# A minibinder against the phenylalanyl-tRNA synthetase alpha chain

The target, from the Amycolatopsis phenylalanyl-tRNA synthetase alpha chain and possibly a single domain of it: MSALPPVRRDLSIAVAAEDRAEDLGDRVRTALGEDADLVESVEIRHETPCAQLPQQALARLGAERHQKNLLVRLVLRPLDRTLSDAEANVLRDRAYAALHQGTEHQWSGSQPPQRKRGEAPGSRDSGFR

The starting design, a helical minibinder of 63 residues: GLDVFLEEVENMSESELRRIVSAVYDEEEREFVRGASVEELAIKVKTLLLILYGPRLRIRVEQ

Predicted structure:
Amino acid sequence: MSALPPVRRDLSIAVAAEDRAEDLGDRVRTALGEDADLVESVEIRHETPCAQLPQQALARLGAERHQKNLLVRLVLRPLDRTLSDAEANVLRDRAYAALHQGTEHQWSGSQPPQRKRGEAPGSRDSGFR
Amino acid sequence: GLDVFLEEVENMSESELRRIVSAVYDEEEREFVRGASVEELAIKVKTLLLILYGPRLRIRVEQ
């Protein structure tokens, strides 16, 4: 077991109501590939039926009322060196992309290693109804 | 950044947490939180902040 301190990151994702919490760790590890060994645990902190979320939140998730929202905590434990906040955020964004089943991906709209230039803060999607 | 702010939510008073909830939930939707404990409110506030403001959260809260 590494003596290095863990890094924790919270996610809020939409999944099918019947989705089993037990396999979230496997999905994260599969998505993280070579970085899977950094994942000490994936913990479900809370479940909320999407029907009980405010409409603004459903829109941001791209979720349907029959789905459920999971508040998930990733515990990342580095093996041989400290994990920076930037590295942890990339891993969190990749885990989010693998787990989130809503049609709007607020955390993973950009793929981290491919597009570092030209990040404009403006949005082109604000015009949709 | 955002993760530090999310941890600070657990230090917020019930009245501050309900103020944040009121900014997001419509009056009819507030039924979902009416009987919530302070701990439940903190969880709901964290959930809402993550959903609504995610990686683009700007810290506008007074320091």

The target site includes strands bearing Arg9, Asp10, Ser12, Arg45, His46 and Arg73, a largely helical stretch from Gln52 to Leu61, and a loop carrying Trp107. The binder's fourth helix reaches all three regions, with its other helices contributing at the edges. Every binding outcome here is computed from the interface of a predicted structure, not measured.

## Around target Pro54 and Trp107

The first candidate combines Tyr25→His and Gly54→Lys. Binder Tyr25, in a loop, rests on target Pro54, while Gly54 in the fourth helix grazes target Trp107. The pair is predicted to be severely damaging. No reliable binding arrangement emerges, so contacts cannot show which substitution is responsible. The starting sequence remains the working design.

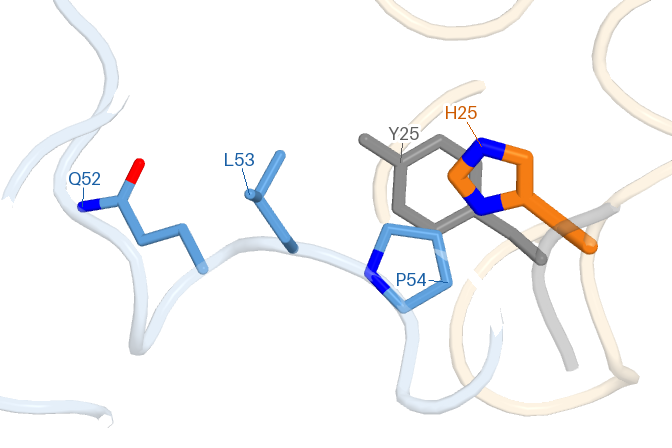
Tyr25→His beside target Gln52, Leu53 and Pro54, with the old side chain gray, the new one orange and target residues blue. Here and below, any dashes link polar atoms that lie close in one sampled model; the text counts only contacts that most of the models share.

Leu2→Pro and Leu50→Met replace binder leucines that both touch target Trp107; Leu50 also covers target Asp10, Leu11 and Ser12. The substitutions are predicted to be tolerated, without gain, and are not kept. The binder shifts, its Pro2 makes no lasting contact, and Met50 lies against target Asp10, Leu11 and Leu71. The new packing may offset what is lost.

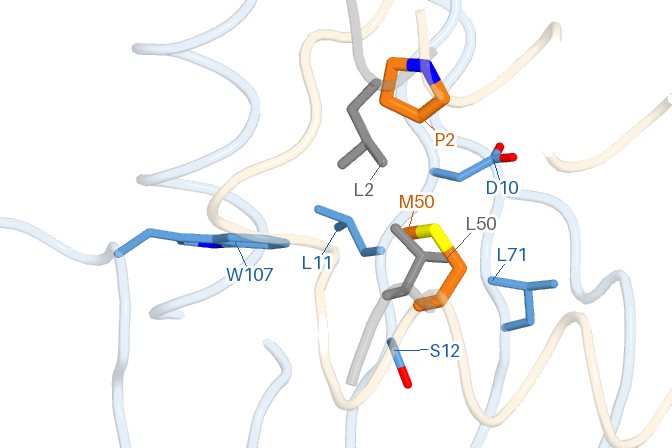
Leu50→Met and Leu2→Pro with target Asp10, Leu11, Ser12, Leu71 and Trp107.

In the first helix, Leu2→Gln alters the same contact with target Trp107, and Glu10→Asp shortens a side chain with no regular partner. The predicted effect is neutral, and the working design stands. Neither new residue engages the target, and binder Asp3 loses its salt bridge to target Arg9 as the binder moves. These edge contacts appear dispensable.

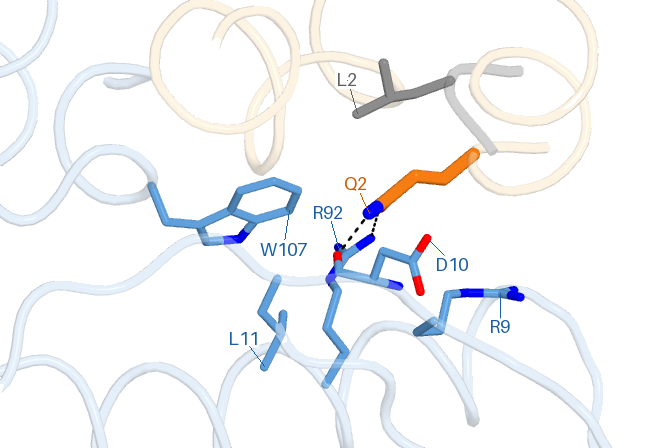
Leu2→Gln near target Arg9, Asp10, Leu11, Arg92 and Trp107.

## The third helix and target Gln52

Phe32→Asn replaces a third-helix ring lying on target Gln52, while Gly54→Asp puts a charge near target Trp107. This candidate is predicted to be damaging. Binder Asn32 loses touch with the target, Asp54 only brushes target Arg60, and binder Pro55 leaves target Gln106 and Trp107. Lost packing in either region could account for the result.

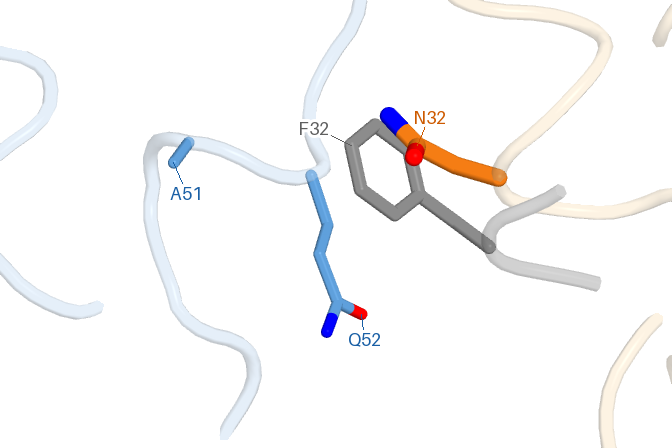
Phe32→Asn beside target Ala51 and Gln52.

Phe32→Tyr adds a hydroxyl to the ring on target Gln52, and Ile59→Leu changes a fourth-helix residue with no stable target contact. Predicted to be advantageous, this candidate becomes the working design. Tyr32 keeps the packing and hydrogen-bonds to the backbone of target Ala51, while binder Glu10 gains a salt bridge to target Arg45. The hydroxyl plausibly anchors the ring, although Leu59 may contribute too.

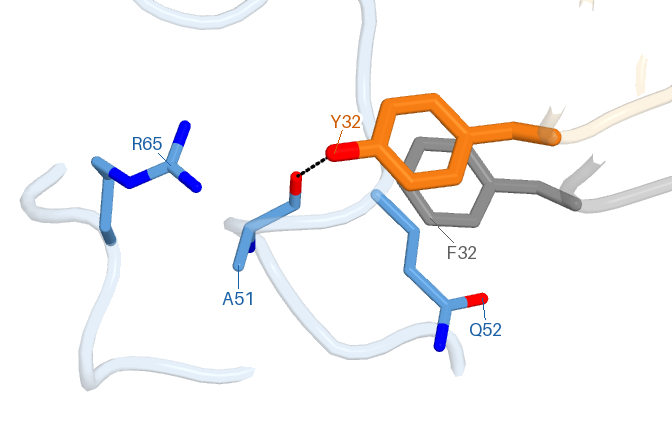
Phe32→Tyr with target Ala51, Gln52 and Arg65.

Next come Glu29→Gly and Arg60→Glu. Binder Glu29, in the third helix, touches target Pro54 and hydrogen-bonds to the backbone of target Gln55; the binder's Arg60 has no consistent partner. The combination is predicted to be damaging. Neither replacement engages the target. Glycine removes those contacts and may loosen the helix, but the charge reversal could also matter.

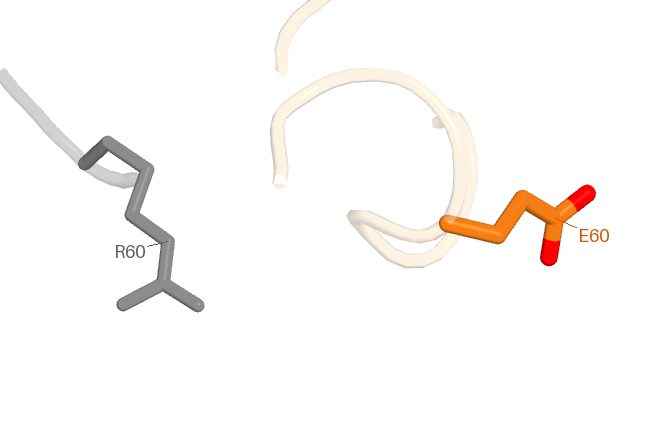
Arg60→Glu, with the old binder laid onto the new pose and no target residue close enough to draw.

Glu29→Tyr places a ring at that position beside target Pro54 and Gln55, again with Arg60→Glu. The prediction is damaging here too. In a shifted complex, Tyr29 lies along target Gln52, Leu53 and Pro54, while binder Tyr25 leaves that proline. The rings may compete for one surface, though the shared Glu60 could explain both results.

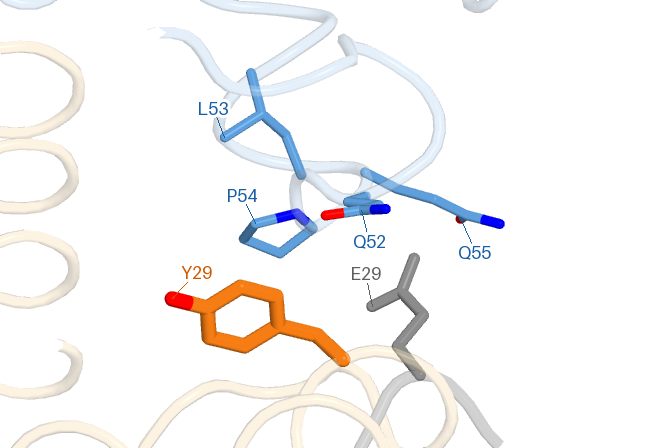
Glu29→Tyr against target Gln52, Leu53, Pro54 and Gln55.

Tyr32→Gln exchanges the ring at target Ala51 and Gln52 for an amide, and Gly54→Trp adds bulk beside target Trp107. Together they are predicted to be damaging. Gln32 scarcely reaches target Gln52. Trp54 does meet target Arg92 and Trp107, but the binder moves and loses its salt bridges to target Arg45 and Arg73. Added local packing apparently fails to repay the wider losses.

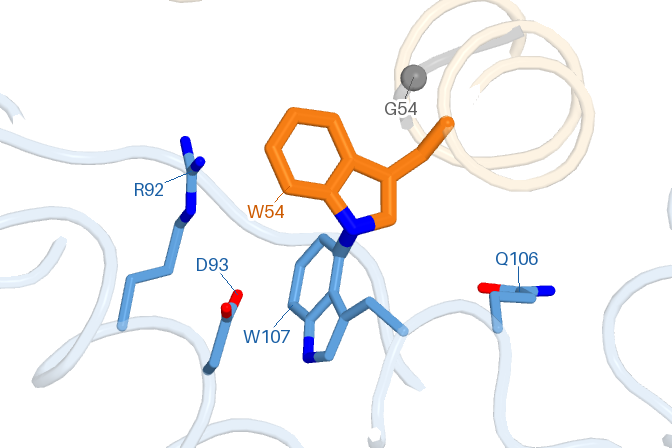
Gly54→Trp among target Arg92, Asp93, Gln106 and Trp107.

Glu29→Met changes the binder's contact with target Pro54 and Gln55, while Pro55→Asn changes its contact with target Gln106 and Trp107. This pairing is predicted to be damaging. The binder repositions, with Met29 against target Pro54 and Gln56, and Asn55 only skimming the target loop. Proline's compact, nonpolar ring probably suits tryptophan better, although its effect is not isolated.

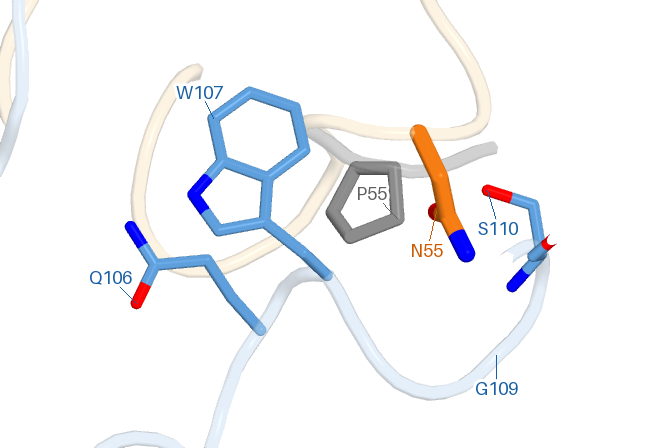
Pro55→Asn beside target Gln106, Trp107, Gly109 and Ser110.

Glu8→Asn alters a first-helix residue with no lasting target contact, and Tyr32→Phe removes the hydroxyl bonded to target Ala51. The change is predicted to be damaging. Phe32 spreads across target Thr48, Gln52, Leu53 and Pro54 as the binder shifts. Tyrosine has now outperformed phenylalanine alongside different companion substitutions, which suggests that its hydroxyl helps position the binder.

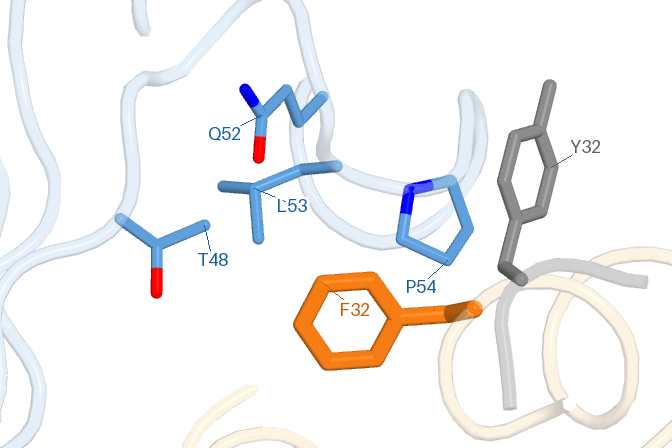
Tyr32→Phe near target Thr48, Gln52, Leu53 and Pro54, with the old binder laid onto the new pose.

## Along the fourth helix

Ile43→Val shortens a side chain resting on target His46, and Gly54→Leu introduces one beside target Trp107. The candidate is predicted to be damaging. Val43 still meets the histidine, Leu54 merely grazes target Arg92 and Gln106, and the displaced binder loses its salt bridge to target Arg73. Each replacement of binder Gly54 has accompanied a decline, so room there may be limited.

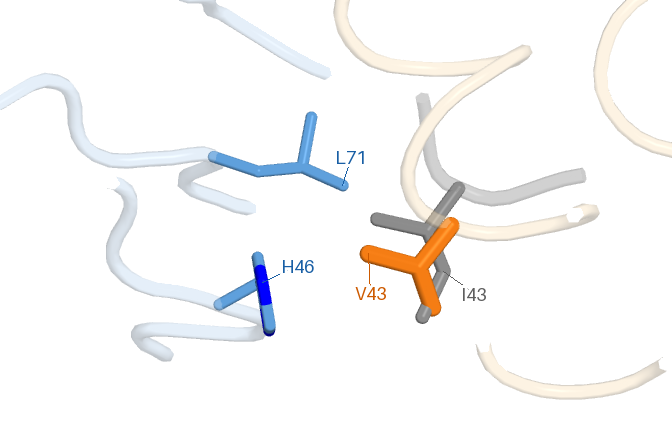
Ile43→Val with target His46 and Leu71.

Glu7→Ser and Arg58→His each replace a charged binder residue. Glu7 pairs with target Arg73, near target Asp10; Arg58 pairs with target Asp93 and lies on target Asn89 and Trp107, near target Arg92. The predicted effect is damaging. Ser7 disengages, and His58 only brushes target Asn89 and Arg92. Taken together, the salt bridges and packing seem to outweigh the nearby like charges.

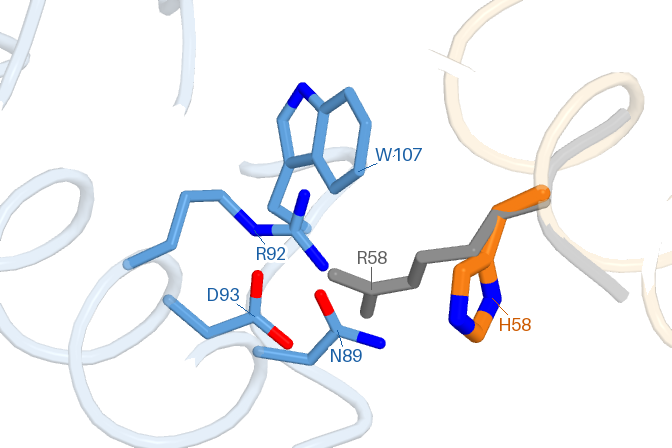
Arg58→His among target Asn89, Arg92, Asp93 and Trp107.

Leu48→Pro replaces a contact with target Pro54, while Leu50→Phe enlarges the residue covering target Asp10, Ser12 and Trp107. These substitutions are predicted to be highly damaging, and the binder cannot be placed with confidence. Proline lacks the amide hydrogen needed within a helix and may distort it, though crowding by phenylalanine is also possible.

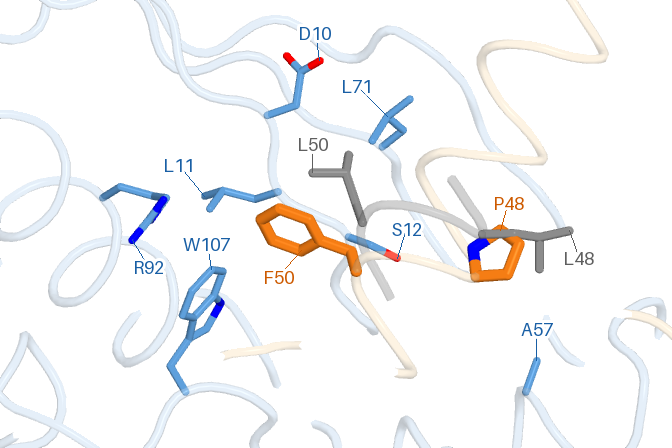
Leu50→Phe and Leu48→Pro with target Asp10, Ser12, Ala57, Leu71 and Trp107.

Tyr32→Phe, removing the hydroxyl at target Ala51, now accompanies Ile51→Ala, which trims a side chain set against target Ser12, Ala57 and Leu61. The prediction is severely damaging. In the shifted complex, Phe32 meets target Gln52, Leu53 and Pro54, while binder Ala51 retains only target Leu61. The decline exceeds that of the earlier Phe32 candidate, suggesting that isoleucine's bulk matters.

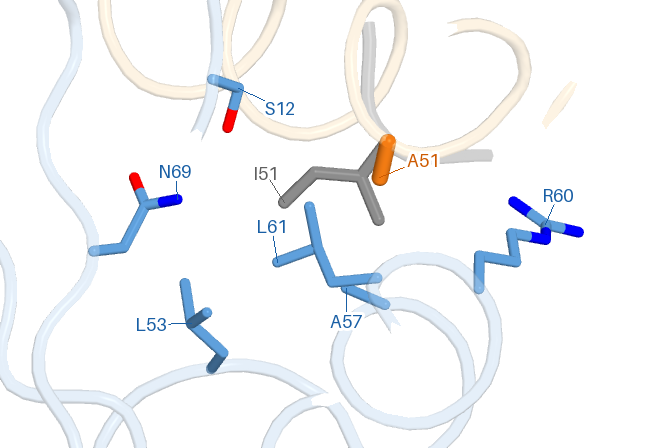
Ile51→Ala amid target Ser12, Leu53, Ala57, Arg60 and Leu61.

Glu7→Gln neutralizes the partner of target Arg73, and Leu48→Trp enlarges the residue on target Pro54. This candidate is predicted to be strongly damaging. Gln7 hydrogen-bonds to the backbone of target Arg8, Trp48 moves onto target Gln56 and Ala57, and binder Val24 and Tyr25 leave target Pro54. The large indole may push the binder out of register, compounding the lost salt bridge.

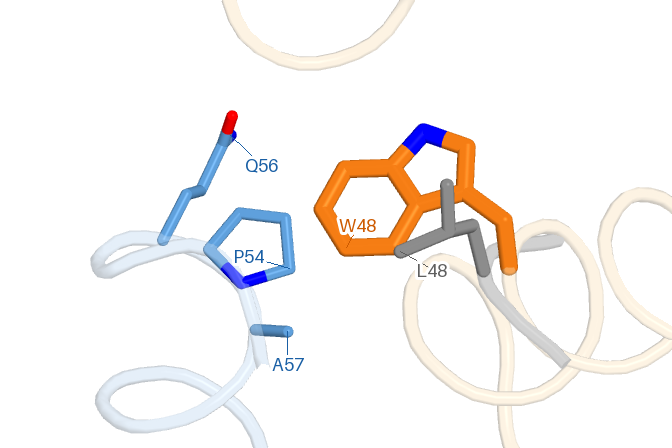
Leu48→Trp beside target Pro54, Gln56 and Ala57.

## From target His46 to Leu61

Ile43→Leu moves the branch point of the side chain on target His46. Arg56→Asp reverses a binder charge that has no stable target contact in the working design. The pair is predicted to be strongly advantageous and is carried forward. Leu43 reaches target Arg45 and Leu71 as well as His46, and binder Glu40 and Lys44 now engage that histidine, although hydrogen bonds to target Gln55 and Trp107 are lost. Leucine probably seats the helix better on the strands. Asp56 makes no lasting contact, but its charge may suit this arginine-rich site, so the credit cannot be assigned to either alone.

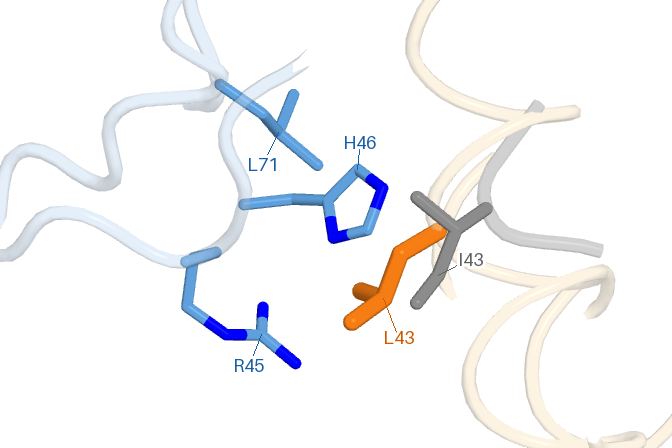
Ile43→Leu against target Arg45, His46 and Leu71.

Thr47→Ala trims a residue lightly touching target Ser12, His46, Asn69 and Leu71, while Leu50→Ile reshapes the contact with target Asp10, Ser12 and Trp107. Against the new working design, this is predicted to be damaging. Ala47 meets target Leu71 and bonds through its backbone to target Ser12, and Ile50 keeps leucine's partners. The contacts do not readily explain the decline.

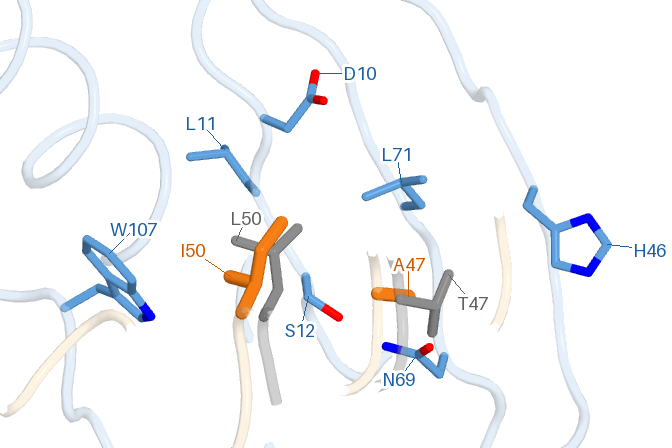
Leu50→Ile and Thr47→Ala with target Asp10, Ser12, His46, Leu71 and Trp107.

The same Leu50→Ile is next paired with Lys44→Tyr, which replaces a residue that lies on and hydrogen-bonds to target His46. The predicted result is severely damaging. Tyr44 turns to target Thr48 and the backbone of target Gln52, Ile50 trades target Trp107 for Leu11, and binder Glu40 leaves the histidine as the binder shifts. Losing this hold on target His46 may explain the steeper decline.

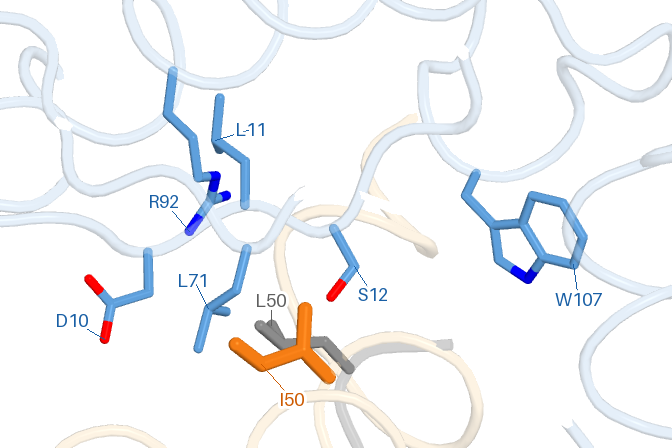
Leu50→Ile near target Asp10, Leu11, Ser12, Leu71 and Trp107.

Ile51→Ala shrinks a residue now touching target Leu53, Ala57 and Leu61, while Tyr53→Phe alters one with no regular target partner. The candidate is predicted to be damaging and is set aside. Binder Ala51 keeps only target Leu61, and Phe53 meets target Pro113 and Pro121 in an altered arrangement lacking the salt bridges of binder Asp3 and Glu7. Reduced nonpolar packing is again a plausible cause.

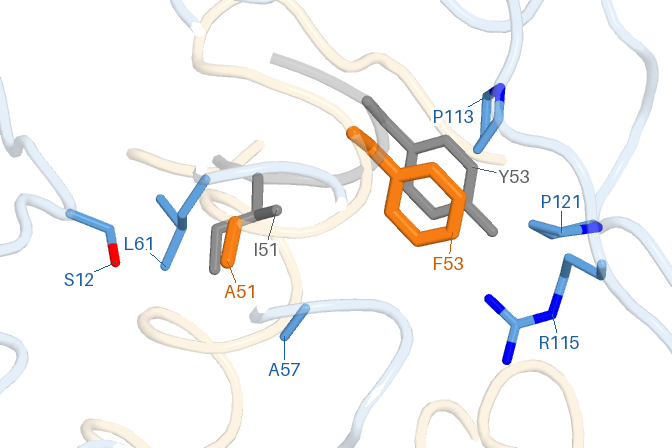
Ile51→Ala and Tyr53→Phe near target Ala57, Leu61, Pro113 and Pro121, with the old binder laid onto the new pose.

## The whole interface

The best design carries Phe32→Tyr, Ile43→Leu, Arg56→Asp and Ile59→Leu. Together these are predicted to be strongly advantageous over the start, and the interface is modelled with confidence.

Its sequence: GLDVFLEEVENMSESELRRIVSAVYDEEEREYVRGASVEELALKVKTLLLILYGPDLRLRVEQ

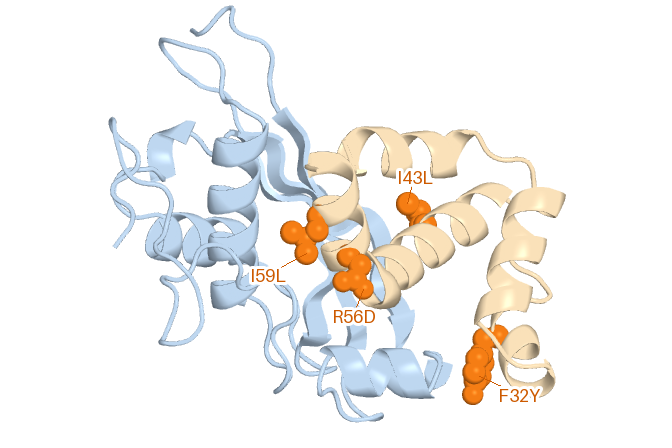
The final complex, with the target pale blue, the binder pale orange and side chains that differ from the start as orange spheres.

The predictions favor an intact fourth helix with medium-sized aliphatic side chains: Leu43 on target Arg45, His46 and Leu71; Leu48 on target Pro54; Leu50 between the target's strands and Trp107; and Ile51 against target Leu53, Ala57 and Leu61. They also favor binder Lys44 beside target His46, and the compact Gly54 and Pro55 by the target's tryptophan loop.

Around this core, the preferred binder has Tyr32 on target Gln52, although its hydrogen bond to target Ala51 does not persist in the final model. It keeps Glu29 on target Pro54, and its Glu7, Glu10 and Arg58 pair with target Arg73, Arg45 and Asp93, respectively. An acidic binder residue 56 may help, while position 2 accepts variation.

The predictions argue against proline or tryptophan at binder position 48, isoleucine or phenylalanine at 50, alanine at 51, tyrosine at 44, loss of the ring at 32 and added bulk at 54. Because the substitutions come in pairs, each single-position preference remains an inference.